# A nanobody on the strands of an NPCBM/NEW2 domain

The starting design was a 125-residue nanobody whose CDR2 and CDR3 loops sat against the β-strands of its target, an NPCBM/NEW2 domain-containing protein from Actinomycetes. All structures and binding effects here were computed rather than measured, so they may be mistaken.

Target: MHAESYVDIYLGGRCTSFTAEIGVDDEVGPSGSVEFEVSADGVSRYVSPTLTGDDDAVPIAVDVAGAKVLRLKVAVGANGNAHDHADWAAATVHCGS

Starting nanobody: QVQLVETGGGLVQAGGSLRLSCAASGRSISDYSIAWFRQAPGTEREFVALILSSGGEIYADSVKGRFVISRDNDKNMAYLQMNSLKSEDTAIYYCGADDAYGIPGYRSPDSYDYWGQGTQVTVSS

Folding the sequences together gives this model.
């Protein structure tokens, strides 16, 4: 069984975009593997390829218009615990009112 | 597939303003996120701004507060209002399009499948 963690953020339908720099700490090297997912009201809007500590951080921009709840999910592969080293750096939602 | 044409470039004095247009045809722009990139001689295309299909706006730090991206889905147009122009803004400006809800590497030109031919902006001192 692969380990997962997530955070739910209430947006109330007032936001349009989510941006972040996703990545895995360099310290875990190629052994740490992580998949990132952004979903809006239970619908997947973005799934990363498997990232490792050897990958550069990836800037992402995700359309979240109309979403009441945004989920930021991290899943690790068979090597177990790399989600503790996963980063949603500079995570930002842009909201109107 | 969508076809894009940029217009509105020209010569302008530093501190001046220009408005670039990105006209789309073949498909409705409403299905696309639209980005502006620019390229000065001897450089790679540089991210300027992105407007998501929903209207969410993302800007490069170098243009925040000076440039405004917008879209008009009824006219099948996107725009880049450029204010307080500097000599460093001199470049060929390109609009690009992508139809995904999430754009990995949105600051890279490789993330966009469709491009216009570009319009020259020259800022004189």
């Amino acid at each position: 069984m692969h380990a997962e963690s997530y955070v739910d953020i209430y947006l109330g339908g007032r936001c349009t975009s989510f941006t972040a720099e996703i990545g895995v700490d360099d310290e875990v090297g190629p052994s740490g593997s992580v998949e990132f997912e952004v979903s809006a009201d239970g619908v997947s809007r973005y799934v990363s390829p498997t990232l490792t500590g050897d990958d550069d951080a990836v800037p992402i921009a995700v359309d979240v218009a109309g979403a009441k709840v945004l989920r930021l999910k991290v899943a690790v592969g068979a090597n177990g615990n790399a989600h503790d080293h996963a980063d949603w750096a500079a995570a930002t939602v842009h909201c109107g009112s | 597939q969508v076809q894009l044409v940029e217009t509105g470039g020209g010569l302008v004095q530093a501190g001046g303003s220009l408005r670039l247009s990105c006209a789309a045809s073949g498909r409705s722009i409403s299905d696309y996120s639209i980005a502006w990139f620019r390229q000065a001689p001897g450089t790679e295309r540089e991210f300027v701004a992105l407007i998501l299909s929903s209207g969410g706006e993302i800007y490069a730090d170098s243009v925040k507060g000076r440039f405004v991206i917008s879209r008009d889905n009824d006219k099948n147009m996107a725009y880049l209002q450029m204010n307080s122009l500097k000599s460093e803004d001199t470049a060929i400006y390109y609009c690009g399009a992508d139809d995904a809800y999430g754009i990995p590497g949105y600051r890279s030109p490789d993330s966009y499948d469709y491009w216009g031919q570009g319009t020259q902006v020259t800022v004189s001192s």

Numbering is sequential along each chain, and all substitutions were in the binder. In CDR3, binder residues Y101, G102, I103 and G105 hydrogen-bonded, backbone to backbone, with target D63, R45, A61 and P59, respectively. In CDR2, binder S53 and S54 hydrogen-bonded to target D63.

## The flanks of the backbone pairing

The first mutant changed S to D at position 53 and R to Q at position 107. The serine had bonded to target D63, while the arginine had formed a salt bridge with target E21 and rested on P59. Predicted binding was reduced, and the starting design remained the parent. No reliable pose emerged, but repulsion between the new aspartate and target D63 was a plausible cause.

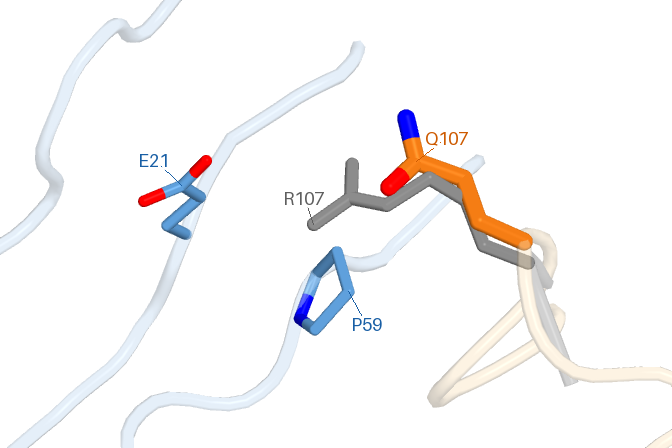
R to Q at position 107, with the old side chain in gray, the new one in orange, and target E21 and P59 in blue. Dashes in these pictures mark polar contacts in a single prediction; the description keeps to bonds found in a majority of the models.

Next came G to L at position 56 and P to G at position 104. The glycine had only grazed target T16, and the proline had leaned on target Y46. The pair was predicted to be helpful, and this mutant became the parent. Binder L56 lay against target S17 and H94, whereas G104 merely brushed the target. Binder L52 shifted to target A61, and binder S54 traded a backbone hydrogen bond to target D63 for a bond to S17. Either added leucine packing or a more pliable CDR3 could have explained the gain.

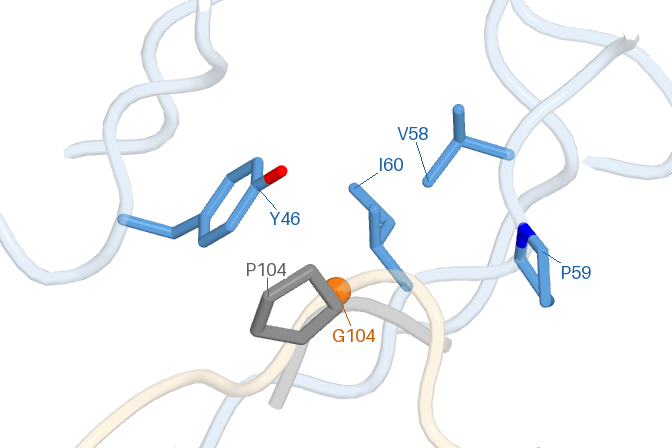
P to G at position 104, with target Y46, V58, P59 and I60.

## The outer stretch of CDR3

S to R at position 108 and S to A at position 111 replaced serines that had no lasting contact with the target. Predicted binding improved, and both substitutions joined L56 and G104 in the parent. Neither new residue settled on the target, so contacts did not explain the result.

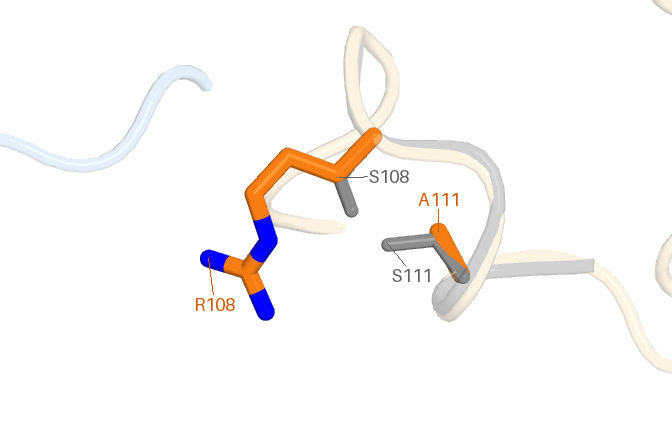
S to R at position 108 and S to A at position 111, with no target residue near enough to draw.

R to D at position 107 and D to R at position 110 swapped charges. The arginine had engaged target E21 and P59, and the aspartate had lacked a regular partner. The swap was predicted to be harmless, but was not kept. Binder D107 still touched target P59 without the salt bridge, and binder S54 slipped off target D63. The bridge apparently contributed little.

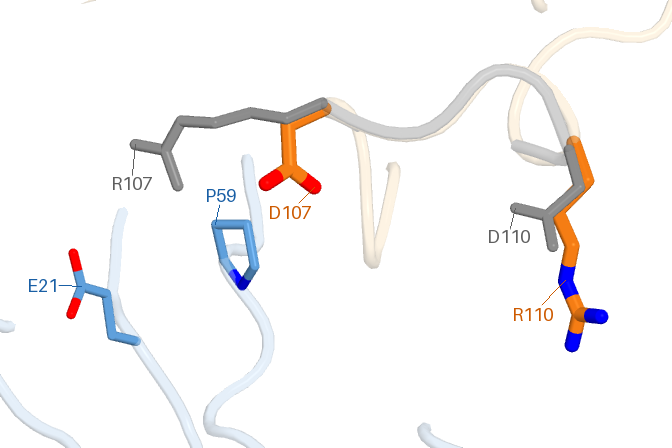
R to D at position 107 and D to R at position 110, with target E21 and P59.

Another mutant paired R to D at position 107, again removing the partner of target E21, with A to S at position 100, which had made no stable contact. Predicted binding was unchanged, and the parent stood. Contacts changed as before, and binder S100 found no partner. Tolerance of D107 therefore did not seem to require a compensating arginine at position 110.

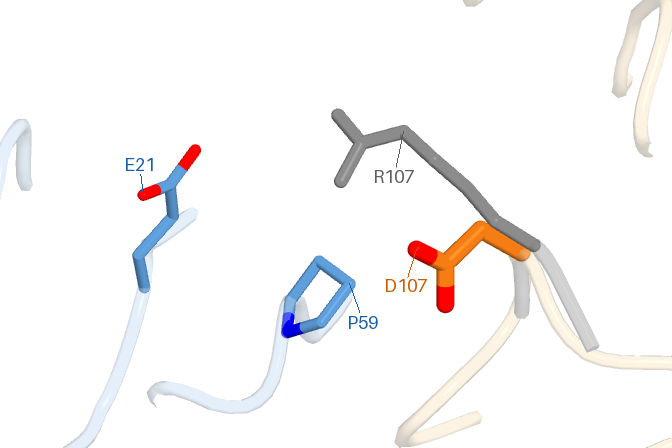
R to D at position 107, beside target E21 and P59.

Y to V at position 101 and Y to R at position 106 replaced aromatic rings. The first had lain against target R45, and the second across target P59, I60 and A61. This was predicted to impair binding severely, and no dependable pose was found. Losing broad packing surfaces was the likely reason, although the two effects could not be separated.

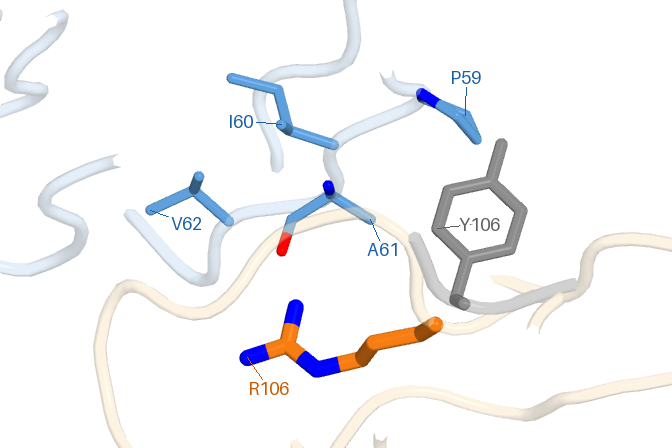
Y to R at position 106, laid onto the parent's pose, with target P59, I60, A61 and V62.

E to P at position 57, a CDR2 site without persistent contacts, accompanied R to D at position 107, the salt-bridge site. The combination left predicted binding unchanged and was set aside. Binder P57 gained no contact and D107 stayed on target P59, again suggesting that the bridge was dispensable.

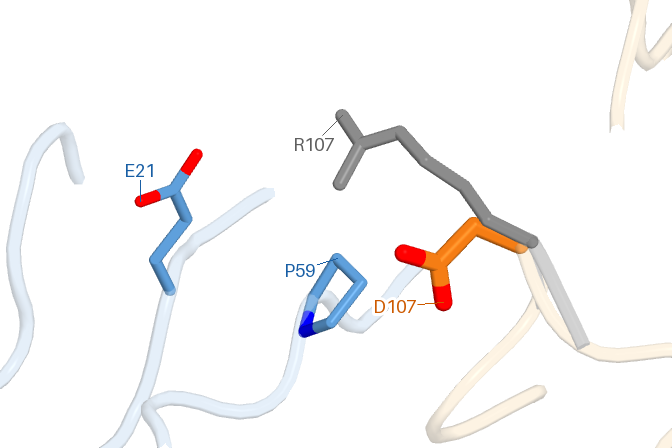
R to D at position 107, shown with target E21 and P59.

## The middle of CDR3 and the CDR2 serines

G to L at position 105 was combined with R to K at position 107. The glycine had bonded to the backbone of target P59, which the arginine had touched along with E21. Predicted binding was greatly reduced. Binder L105 kept the backbone bond and reached target V58, but K107 held neither of the arginine's partners. Since losing the salt bridge had been tolerated, suspicion fell on the leucine, which cannot adopt all of glycine's backbone angles, or on the lost packing at position 107.

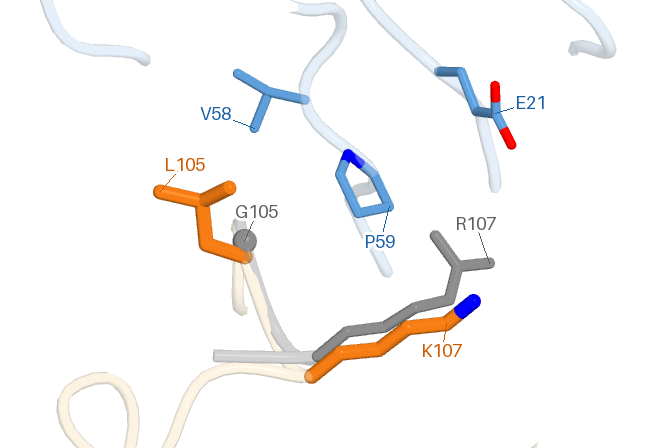
G to L at position 105 and R to K at position 107, with target E21, V58 and P59.

The next mutant carried S to Y at position 54 and I to W at position 103. The serine had touched target T16 and D63 and bonded to S17, while the isoleucine had paired with the backbone of target A61. The substitutions were predicted to be very harmful, and the binder could not be placed with confidence. Either large ring might have crowded the interface.

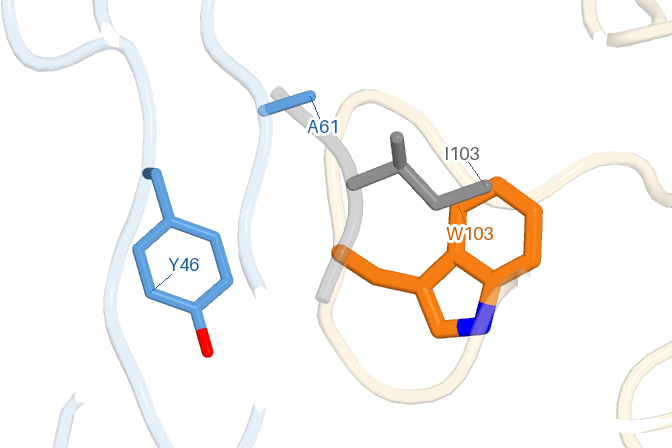
I to W at position 103, with target Y46 and A61.

S to R at position 53 and S to K at position 54 replaced the hydrogen-bond partners of target D63 and S17, respectively. Predicted binding held steady, and the parent was retained. Binder R53 formed a salt bridge with target D63, and K54 lay against target T16 and A65. The new contacts probably offset those lost, with positive charge suiting the acidic D63.

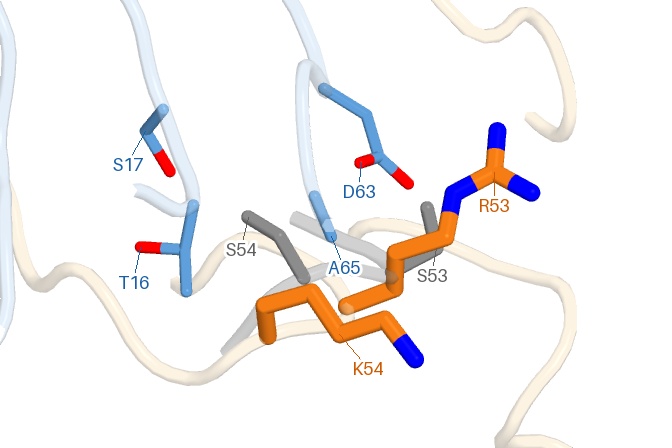
S to R at position 53 and S to K at position 54, with target T16, S17, D63 and A65.

I to W at position 103 and G to M at position 105 altered residues that had paired with the target backbone at A61 and P59. Predicted binding was sharply reduced, with no trustworthy pose. Close backbone pairing may have left little room for larger side chains, though neither position was ever changed alone.

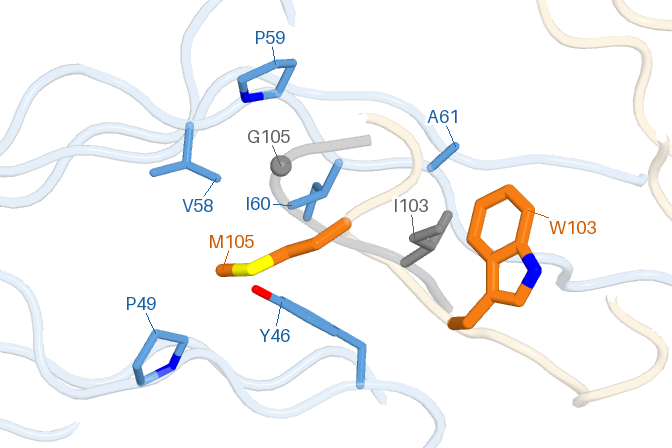
I to W at position 103 and G to M at position 105, with target Y46, P49 and V58 through A61.

## The CDR3 tyrosines and the CDR2 leucines

Y to G at position 101 removed the ring beside target R45, while R replaced G at position 104, which had skimmed target Y46 and V58 through I60. The mutant was predicted to impair binding greatly. Its placement was uncertain, so lost ring packing and crowding by the arginine both remained possible explanations.

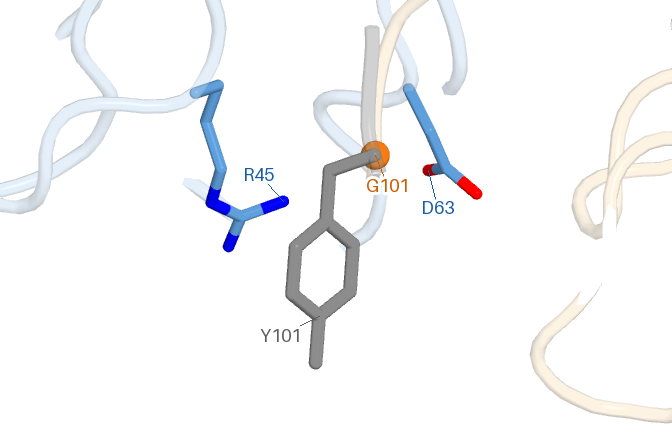
Y to G at position 101, with target R45 and D63.

Y to G at position 101 was then paired with L to I at position 56. The tyrosine had covered target R45, and the leucine target S17 and H94. A large reduction in binding was predicted. Binder G101 kept its backbone bond to target D63 but left R45, I56 reached only target S17, and binder S54 lost its hydrogen bond. Backbone pairing at position 101 seemed insufficient, although the CDR2 losses may have contributed.

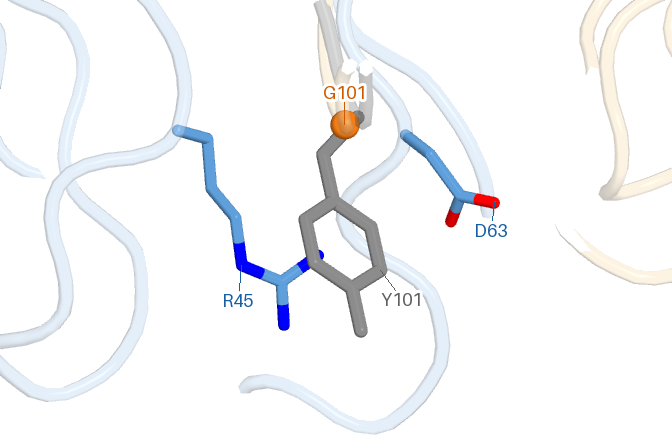
Y to G at position 101, beside target R45 and D63.

L to M at position 52 and Y to F at position 101 changed side chains that had rested on target A61 and R45, respectively. Together they were predicted to be harmless, and neither was adopted. Binder M52 touched target A61 and V62, while F101 preserved the tyrosine's contacts. The ring, rather than its hydroxyl, appeared to matter.

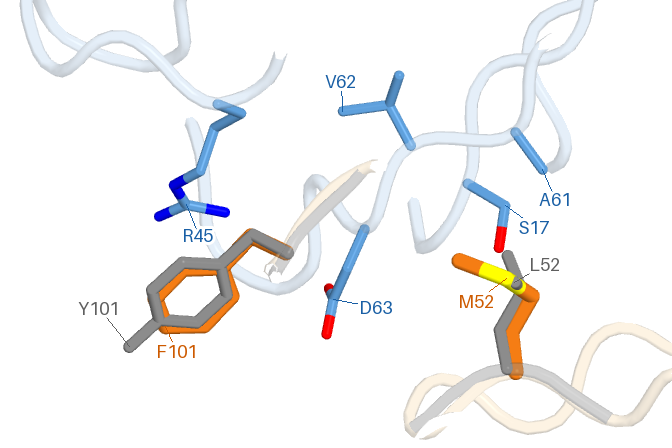
L to M at position 52 and Y to F at position 101, with target S17, R45, A61, V62 and D63.

Y to F at position 106, which had spanned target P59, I60 and A61, came with E to P at position 57, which had no regular partner. Predicted binding was unchanged, as was the parent. Binder F106 covered the same patch, suggesting that this hydroxyl was also unnecessary.

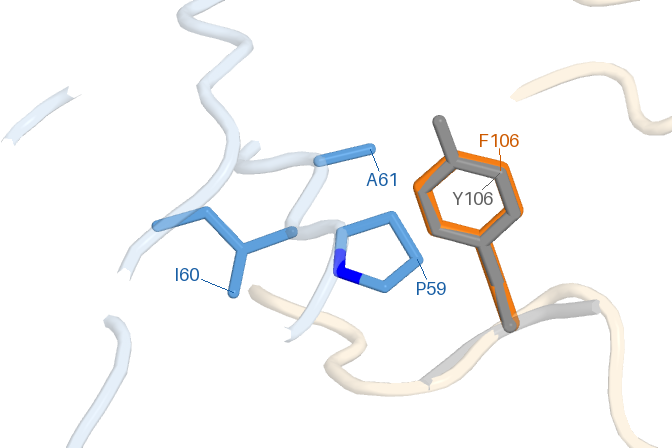
Y to F at position 106, with target P59, I60 and A61.

L to F at position 52 and S to L at position 54 enlarged neighbouring CDR2 residues. The leucine had met target A61, and the serine target T16, S17 and D63. The pair was predicted to be harmful. Both new side chains pressed on target D63, and binder L56 moved from target H94 to D63. The hydrogen bond from binder S53 and the salt bridge from binder R107 disappeared. Surrounding a carboxylate with nonpolar groups probably carried a cost.

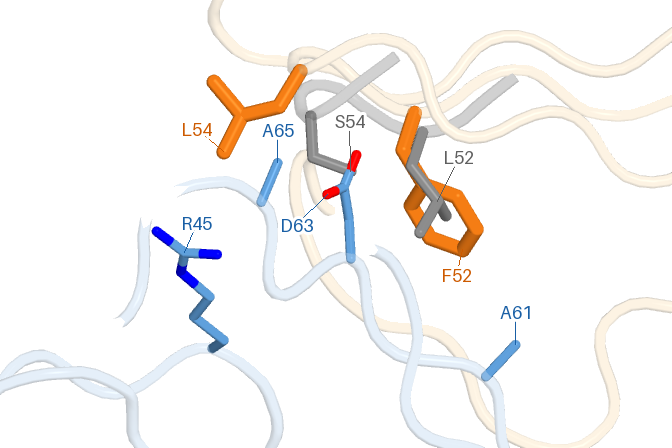
L to F at position 52 and S to L at position 54, with the parent laid onto the new pose beside target R45, A61, D63 and A65.

Y to E at position 101 and G to N at position 104 replaced the ring on target R45 and the glycine near target Y46. Predicted binding was strongly reduced. Binder E101 formed a salt bridge with target R45 and N104 hydrogen-bonded to target Y46, yet binder S53 and S54 both lost hold of target D63. The new polar bonds, which compete with water, apparently could not repay the lost ring and CDR2 contacts.

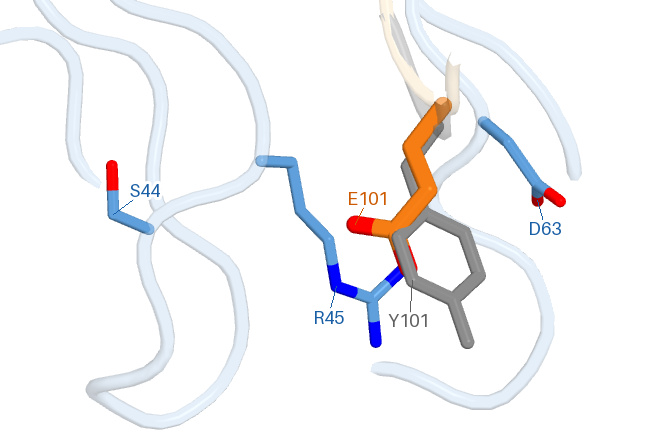
Y to E at position 101, with target S44, R45 and D63.

## The interface as a whole

The best design was the third mutant, carrying L56, G104, R108 and A111. Its predicted binding was greatly improved over the start, and its interface was modelled with confidence.

Best design: QVQLVETGGGLVQAGGSLRLSCAASGRSISDYSIAWFRQAPGTEREFVALILSSGLEIYADSVKGRFVISRDNDKNMAYLQMNSLKSEDTAIYYCGADDAYGIGGYRRPDAYDYWGQGTQVTVSS

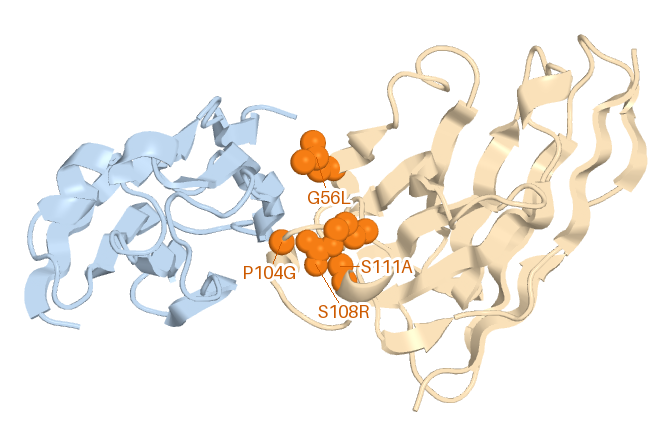
The whole complex, with the target in pale blue, the binder in pale orange, and side chains that differ from the start as orange spheres.

The predictions favored a CDR3 that paired with the target backbone through binder positions 101, 102, 103 and 105. They favored aromatic rings, Y or F, at 101 against target R45 and at 106 across target P59 to A61, together with isoleucine at 103 and glycines at 104 and 105. In CDR2, they favored leucine at 56, leucine or methionine at 52, and serines or positive residues at 53 and 54. Position 107 accepted R or D, while R108 and A111 helped jointly for reasons the contacts did not reveal.

The predictions disfavored removing the rings, enlarging positions 103 to 105, and placing acidic or bulkier nonpolar groups beside target D63. Because substitutions came in pairs, these preferences for individual positions remained inferences.